# Shaping a minibinder for a Uma2 family endonuclease

A phenylalanine sits in a helix of our target, offering a flat, oily ring in a site otherwise rich in charged side chains. The target is a Uma2 family endonuclease from Bacteroidota, and facing it is a 63-residue minibinder. Nobody has measured binding here: every structure and outcome we discuss is a computed prediction.

Here is the target: MISQATAAARPFKTKKKRLTYEDYARLTPPDSGNYELHNGQIIHMPSPTPLHQDMVGELYSHMKAYAKANKLGKVYIAPLDTLFDQFNTFQPDVLFISKERLEIIGDKKIEAAPDLVVEVLSGGNTRKEMLHKKQTYETFGVREYWLIDLKKETVTQYLLQEGEFKSTRFSFDEETVSVALPGYKVCLKKVLD

And here is the starting binder: MITVNEASFTDEELEELKEIFKKNKRFRYMNVRFVRKKDSPSEQGEQVFAFLKELLKEYRKKK

Modelled complex:
């Protein structure tokens, strides 16, 4: 735009009304597990790579077996919607819900923050998207959040302490010990073998 | 800690919110505190204001 006199009359795309969960549920196909709702914006998620799927699947199986054997709650794997508020619905790669909070499991979606969330970083995620997810997990009370970086072979463990995440980083060669899933520990390098 | 300005809600709304958070394990680890009578709320508190209003709306539908 060369003329300053016309800038005040132009419509802005900013401040557009955010899409709600109802909009997201209507606008995304019911058999499609490749969408999330981020601050009112529908985001298409890329398909997983085989390595991403290996990590998610092996970790899910390992966590689920532990939680079931110890009667601690339920473990789920993506795709599965988790609703945080009307503007934020994500599909965490793996999640755990303690037996005391099973009421949050709805017919079609998880209806509040899980106790533990695991995300395996993909090449398609932006820094902005990952920061937004971390902030949402923190705000709505995810007790423990694992961000797994397959390229760097690290786990960043966020633990919620008085409403704020405190982080510790581990390599895949180290044992990562969960707080939200009591007694659970895993060496991710061994889980991928 | 999310701090929310009490002045943004009526006394009835505050009591209803306290009841919702007391009874509902859905929000057990959501650390919300209702404080500050004359100062601005935290930025997190402003971000969750719409969520809290939605909770009140749902609570009142069950009456």
């Amino acid at each position: 735009m060369i003329s300053q006199a016309t800038a005040a009359a132009r419509p802005f795309k900013t401040k557009k009304k955010r899409l709600t969960y109802e909009d997201y549920a209507r606008l995304t196909p019911p058999d499609s597990g490749n969408y999330e709702l981020h601050n009112g914006q529908i985001i298409h998620m890329p398909s997983p790579t085989p390595l991403h799927q290996d990590m998610v699947g092996e970790l899910y199986s390992h966590m689920k077996a532990y939680a079931k054997a110890n009667k601690l709650g339920k473990v789920y794997i993506a795709p599965l919607d988790t609703l945080f508020d009307q503007f934020n619905t994500f599909q965490p790669d793996v999640l755990f819900i303690s037996k005391e909070r099973l009421e949050i499991i709805g017919d079609k979606k998880i209806e509040a923050a899980p106790d533990l969330v695991v995300e395996v970083l993909s090449g398609g995620n932006t820094r902005k998207e990952m920061l937004h997810k971390k902030q949402t997990y923190e705000t709505f009370g995810v007790r423990e959040y694992w961000l797994i970086d397959l390229k760097k072979e690290t786990v960043t463990q966020y633990l919620l302490q008085e409403g704020e995440f405190k982080s510790t980083r581990f390599s895949f060669d180290e044992e990562t010990v969960s707080v939200a899933l009591p007694g659970y520990k895993v060496c991710l390098k061994k889980v991928l073998d | 800690m999310i701090t929310v300005n009490e002045a943004s809600f009526t006394d009835e709304e505050l009591e209803e919110l306290k009841e919702i958070f007391k009874k509902n394990k859905r929000f057990r680890y959501m650390n919300v505190r209702f404080v500050r009578k004359k100062d601005s709320p935290s930025e997190q508190g402003e971000q969750v204001f719409a969520f809290l209003k939605e909770l009140l709306k749902e609570y009142r539908k069950k009456k």

That phenylalanine is target F140, and binder M30 and F51 both rest against it. Nearby, the binder loop carrying K25, R26 and Y29 runs past target R101. We compare each candidate with the parent sequence, meaning the best design up to that point.

## 1. N31→K/P41→D

Binder N31, on the second strand, lies against target E162 and hydrogen-bonds to its backbone. Binder P41, in a loop, has no lasting contact.

Predicted binding is improved, and both substitutions carry forward. K31 lies along target E162 and G163 and forms a salt bridge with the glutamate, while binder R28 gains contact with target R101. Charge pairing is the likely explanation, although we cannot separate it from D41, which stays off the target.

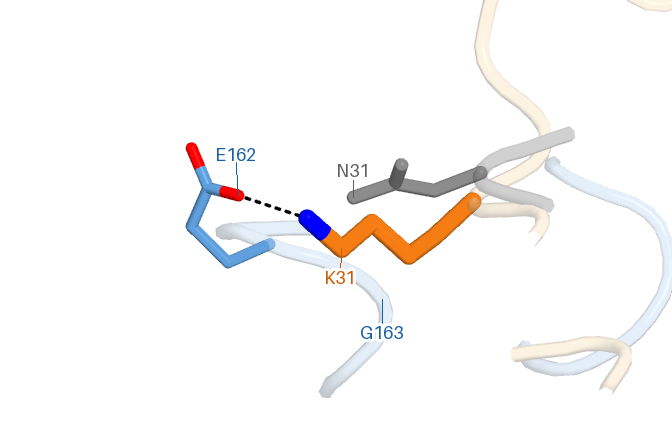
N31→K beside target E162 and G163, with the old side chain gray, the new one orange and target residues blue. Here and below, any dashes link polar atoms that lie close in one sampled model; only those that persist from model to model count as bonds in the text.

## 2. M30→A/S40→D/F49→Y

The binder's loop residue M30 leans on target F140. Neither S40, in a binder loop, nor F49, in its second helix, has a regular partner.

This time predicted binding is reduced, so the parent sequence stays. The binder shifts: A30 still reaches F140, but D40 meets target F12, Y49 meets target P11 and F12, and binder A7 and K38 hydrogen-bond through their backbones to target R10. Binder Y29 takes over from R28 against target R101, and binder R26 leaves target I104. Perhaps the new contacts cannot make up for a smaller side chain on F140.

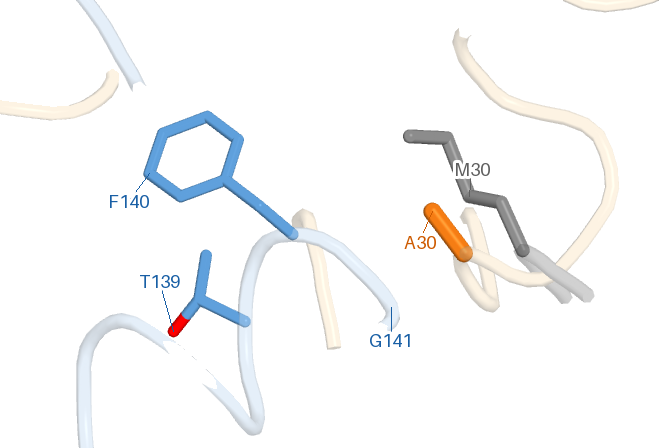
M30→A with target T139, F140 and G141.

## 3. M1→F/F51→L

Binder M1, at the chain's tip, only grazes target E138, T139 and G163. Binder F51, in the second helix, sits against target D85 and F140.

Predicted binding is sharply reduced, and we discard the candidate. The binder can no longer be placed reliably, so there are no new contacts to read. Leucine may fit F140 less well than an aromatic ring does, though the terminal substitution could contribute.

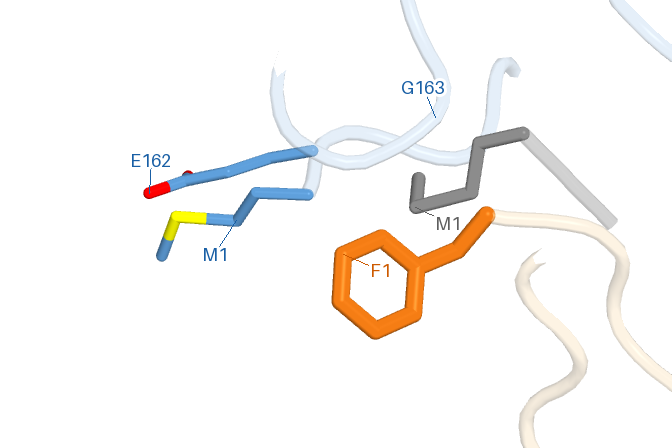
Binder M1→F with the target's own M1, E162 and G163.

## 4. K25→W/K31→S

Here two binder lysines change. K25 hydrogen-bonds through its loop backbone to target R101, and K31 makes the salt bridge with target E162.

The parent sequence stands, because predicted binding is reduced. Where the binder sits becomes uncertain. Serine cannot supply the charge pair, and a bulky tryptophan might disturb the loop; either could be responsible.

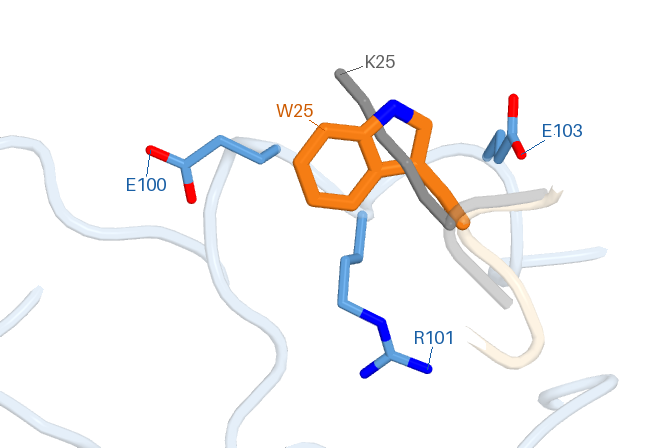
K25→W near target E100, R101 and E103.

## 5. R28→K/Y29→V/E54→Q

In the binder loop, R28 touches target R101, and Y29 lies on target G141 and R143. Binder E54, in the second helix, brushes target Q86.

The result is greatly reduced predicted binding, without a dependable binding arrangement, and nothing is kept. Two of these substitutions are chemically mild, so we might suspect the short, branched valine, which lacks tyrosine's broad face. That remains an inference.

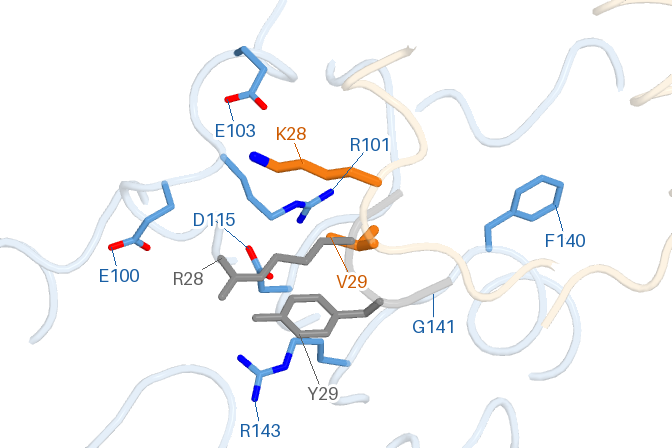
Y29→V and R28→K among target residues including R101, G141 and R143.

## 6. R26→F/Y29→S

Binder R26 lies against target I104 and A112, and hydrogen-bonds to target R101 and the backbone of target E111. Binder Y29 still covers target G141 and R143.

Predicted binding is reduced by a wide margin, and the parent sequence remains. No clear placement emerges. Phenylalanine lacks arginine's hydrogen-bonding tip and serine lacks tyrosine's ring, so the loop plausibly loses support at both positions.

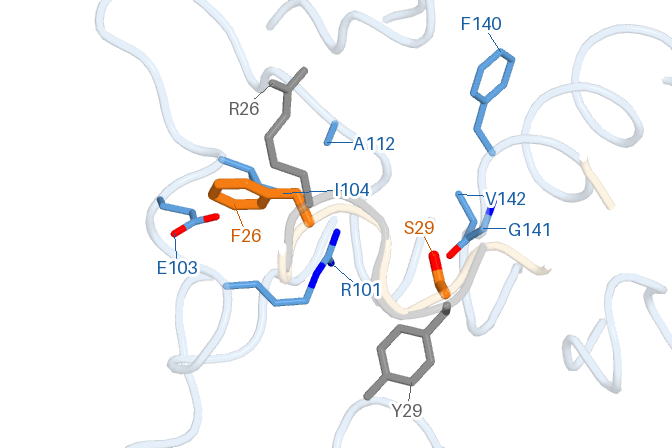
R26→F/Y29→S laid onto the parent's pose, with target residues including R101, I104, A112 and G141.

## 7. A7→L/N24→D/G45→A

Binder A7, in a loop, and G45, in the second helix, have no persistent contacts. The binder's loop residue N24 just skims target E103.

Here predicted binding is improved, and all three substitutions join the parent sequence. None of the new residues holds on to the target, and binder R26 even loses its contacts with target I104 and E111. The contacts do not explain the gain, although alanine may steady the helix better than glycine.

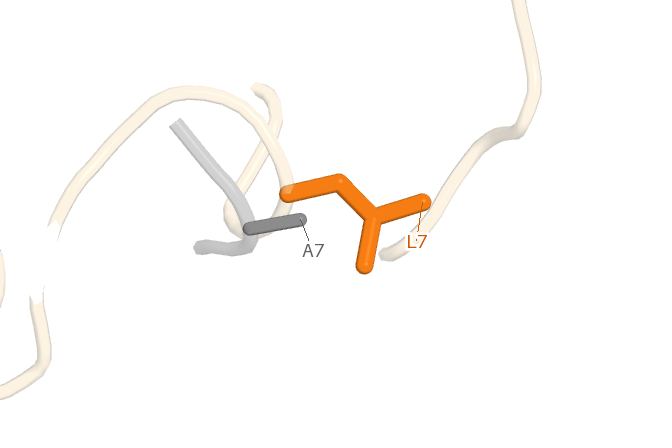
A7→L, with no target residue near enough to draw.

## 8. R28→K/F51→R

We return to binder R28, which rests on target R101, and binder F51, which meets target D85 and F140.

Predicted binding is strongly reduced, and we set the candidate aside. Its position on the target is unresolved. You might expect arginine to pair with D85, but this spot probably suits a nonpolar ring better. R28→K also appears in candidate 5, however, so it may share the blame.

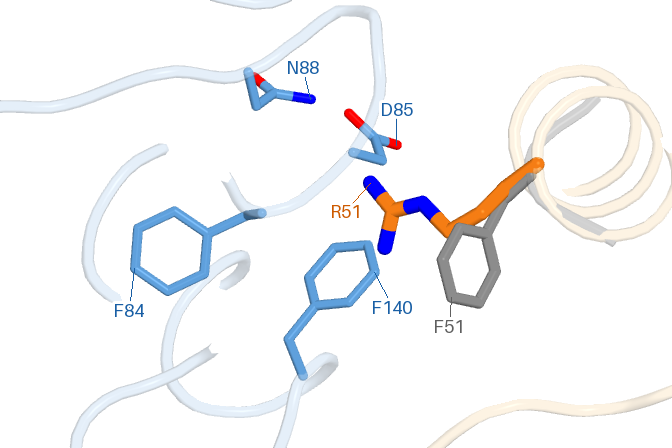
F51→R laid onto the parent's pose, with target F84, D85, N88 and F140.

## 9. M1→S/F51→P

Binder M1 makes only glancing contact with target E138, T139 and G163, while binder F51 presses on target D85 and F140.

The parent sequence stays, as predicted binding is severely reduced and no trustworthy complex appears. Proline removes the ring and a backbone hydrogen-bond donor, so it may damage both the contact and the helix. Again, the effect of changing M1 is not isolated.

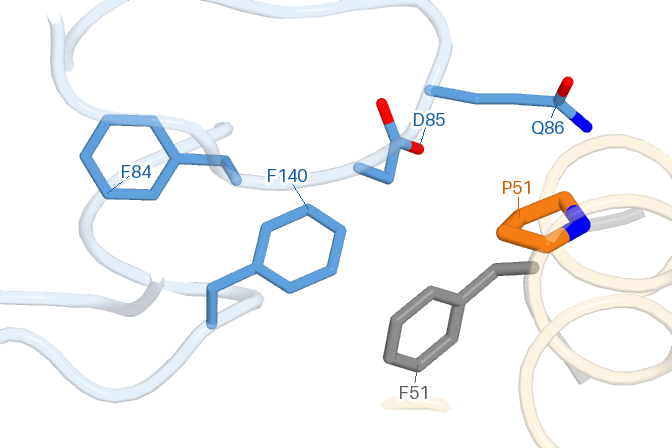
F51→P overlaid on the parent's pose, with target F84, D85, Q86 and F140.

## 10. I2→G/E54→Q

Binder I2, on the first strand, touches target T139, and binder E54 now rests against target Q86.

We see much reduced predicted binding and an uncertain placement, and keep neither substitution. Glycine removes a hydrophobic side chain and may loosen the strand. Yet E54→Q is also part of candidate 5, so losing that charge could matter too.

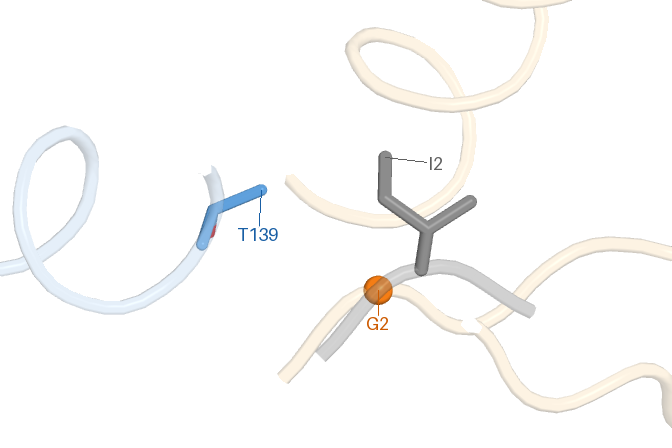
I2→G beside target T139.

## 11. Y29→D/M30→L

These binder loop neighbors cover adjoining ground: Y29 on target G141 and R143, and M30 on target F140.

Predicted binding is heavily reduced, leaving the parent sequence in place and no reliable contacts to inspect. Aspartate could in principle pair with R143, but every replacement of Y29 so far has fared poorly, suggesting that the ring matters. Each comes with other substitutions, though, and here branched leucine may fit less well than flexible methionine.

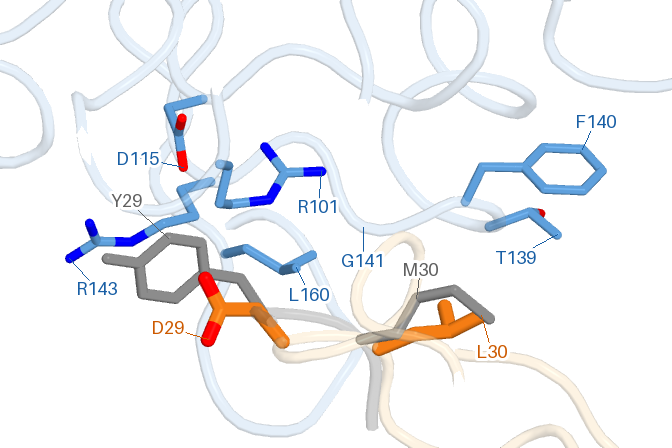
Y29→D/M30→L among target residues including F140, G141 and R143.

## 12. S8→K/Q47→S

Binder S8 sits in a loop with no regular target partner. Binder Q47, in the second helix, hydrogen-bonds to target D85.

With this pair, predicted binding is improved, and we have a new parent sequence. S47 hydrogen-bonds to target R18 instead, while K8 remains free. A short hydroxyl side chain may suit this polar patch, although an indirect effect of the lysine is possible.

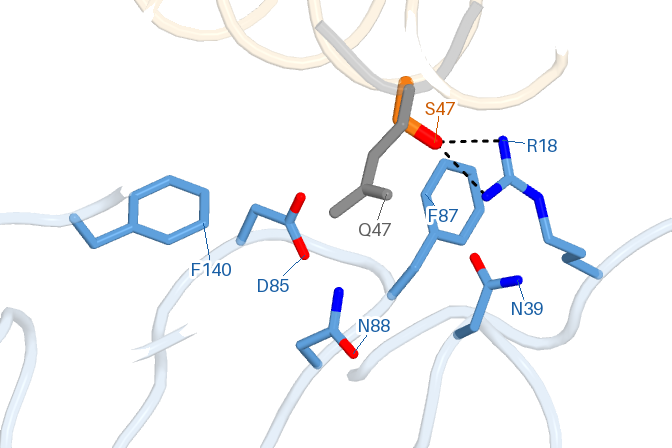
Q47→S with target residues including R18, N39 and D85.

## 13. R26→F/A50→Y

Binder R26 keeps its backbone hydrogen bond to target R101 and now contacts both target I104 and A112 again. Binder A50, in the second helix, lightly meets target Q86 and F87.

Predicted binding is drastically reduced, with no convincing placement, and the candidate is dropped. Tyrosine may crowd a space that fits alanine. Both candidates containing R26→F also fare badly, hinting that a rigid ring cannot stand in for this arginine.

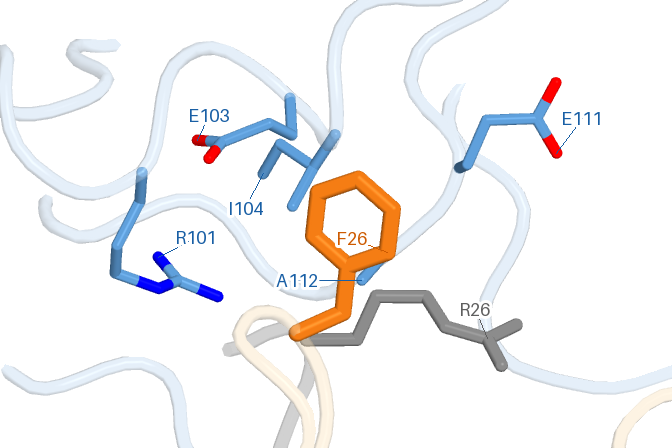
R26→F laid onto the parent's pose, with target residues including R101, I104 and A112.

## 14. K31→E/E43→Y/F51→M

Binder K31 pairs with target E162. In the binder's second helix, E43 forms a salt bridge with target R18 and a hydrogen bond with target N39, and F51 lies on target F140.

Once these change, predicted binding is greatly reduced, and the parent sequence holds. The complex is too uncertain to interpret, but each substitution has a plausible cost: like charges meeting at E162, a lost charge pair at R18, and a missing ring at F140.

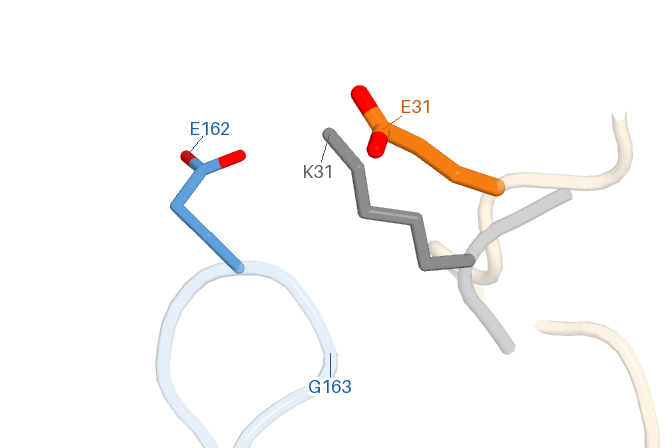
K31→E overlaid on the parent's pose, beside target E162 and G163.

## 15. D11→E/L52→A

Binder D11 is in the first helix and L52 in the second. Neither consistently touches the target.

Predicted binding is improved, and both substitutions are kept. The new residues also stay clear of the interface, while binder I2 stops resting on target T139, and binder K31 on target E162. The contacts offer no explanation; a subtle adjustment of the binder's fold is one possibility.

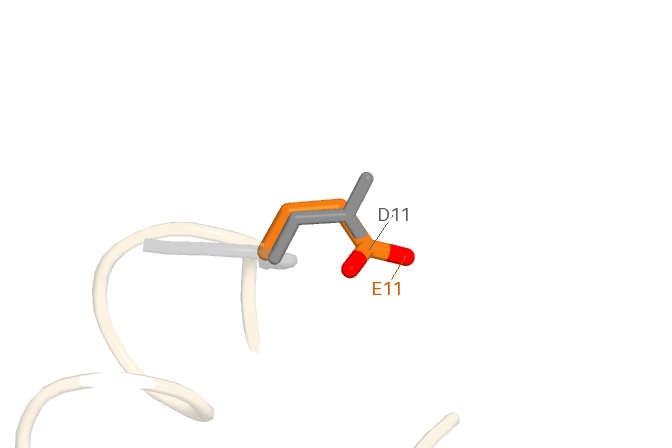
D11→E, with no target residue within drawing distance.

## What the predictions favor

Candidate 15 is the best overall, with predicted binding greatly improved over the start. It carries A7→L/S8→K/D11→E/N24→D/N31→K/P41→D/G45→A/Q47→S/L52→A.

Its sequence is: MITVNELKFTEEELEELKEIFKKDKRFRYMKVRFVRKKDSDSEQAESVFAFAKELLKEYRKKK

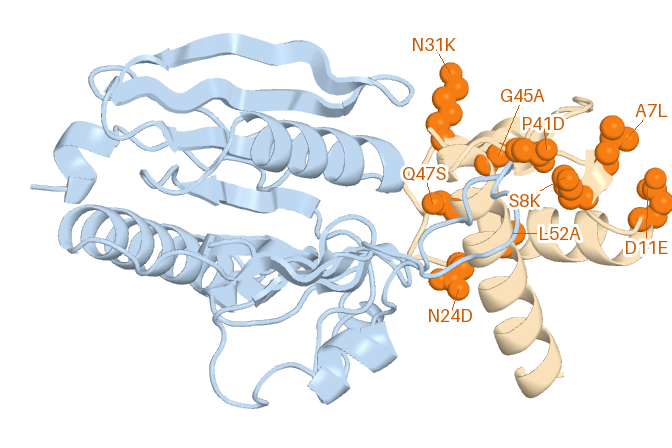
The final complex, with the target pale blue, the binder pale orange and side chains that differ from the start as orange spheres.

The final interface is confidently modelled, but substitutions always arrive in groups here, so preferences at single positions are inferences. The predictions favor nonpolar cover for target F140, from an aromatic ring at binder position 51 and a methionine at 30. Beside these, they favor a tyrosine at 29 over target G141 and R143, and a loop whose backbone at 25 and 26 hydrogen-bonds to target R101, with the arginine at 26 against target A112.

Around that center, they favor complementary polar side chains: binder E43 at target R18 and N39, binder S47 at target R18, and binder E46 at target K15. Lysine suits binder position 31, near the acidic target E162, although its final contact is with target G163.

The predictions argue against stripping the rings from binder positions 29 and 51, putting phenylalanine at 26, reversing the charge at 31, or introducing proline into the contact helix or glycine into the first strand. They favor preserving the central contacts while varying the rim and the positions away from the target.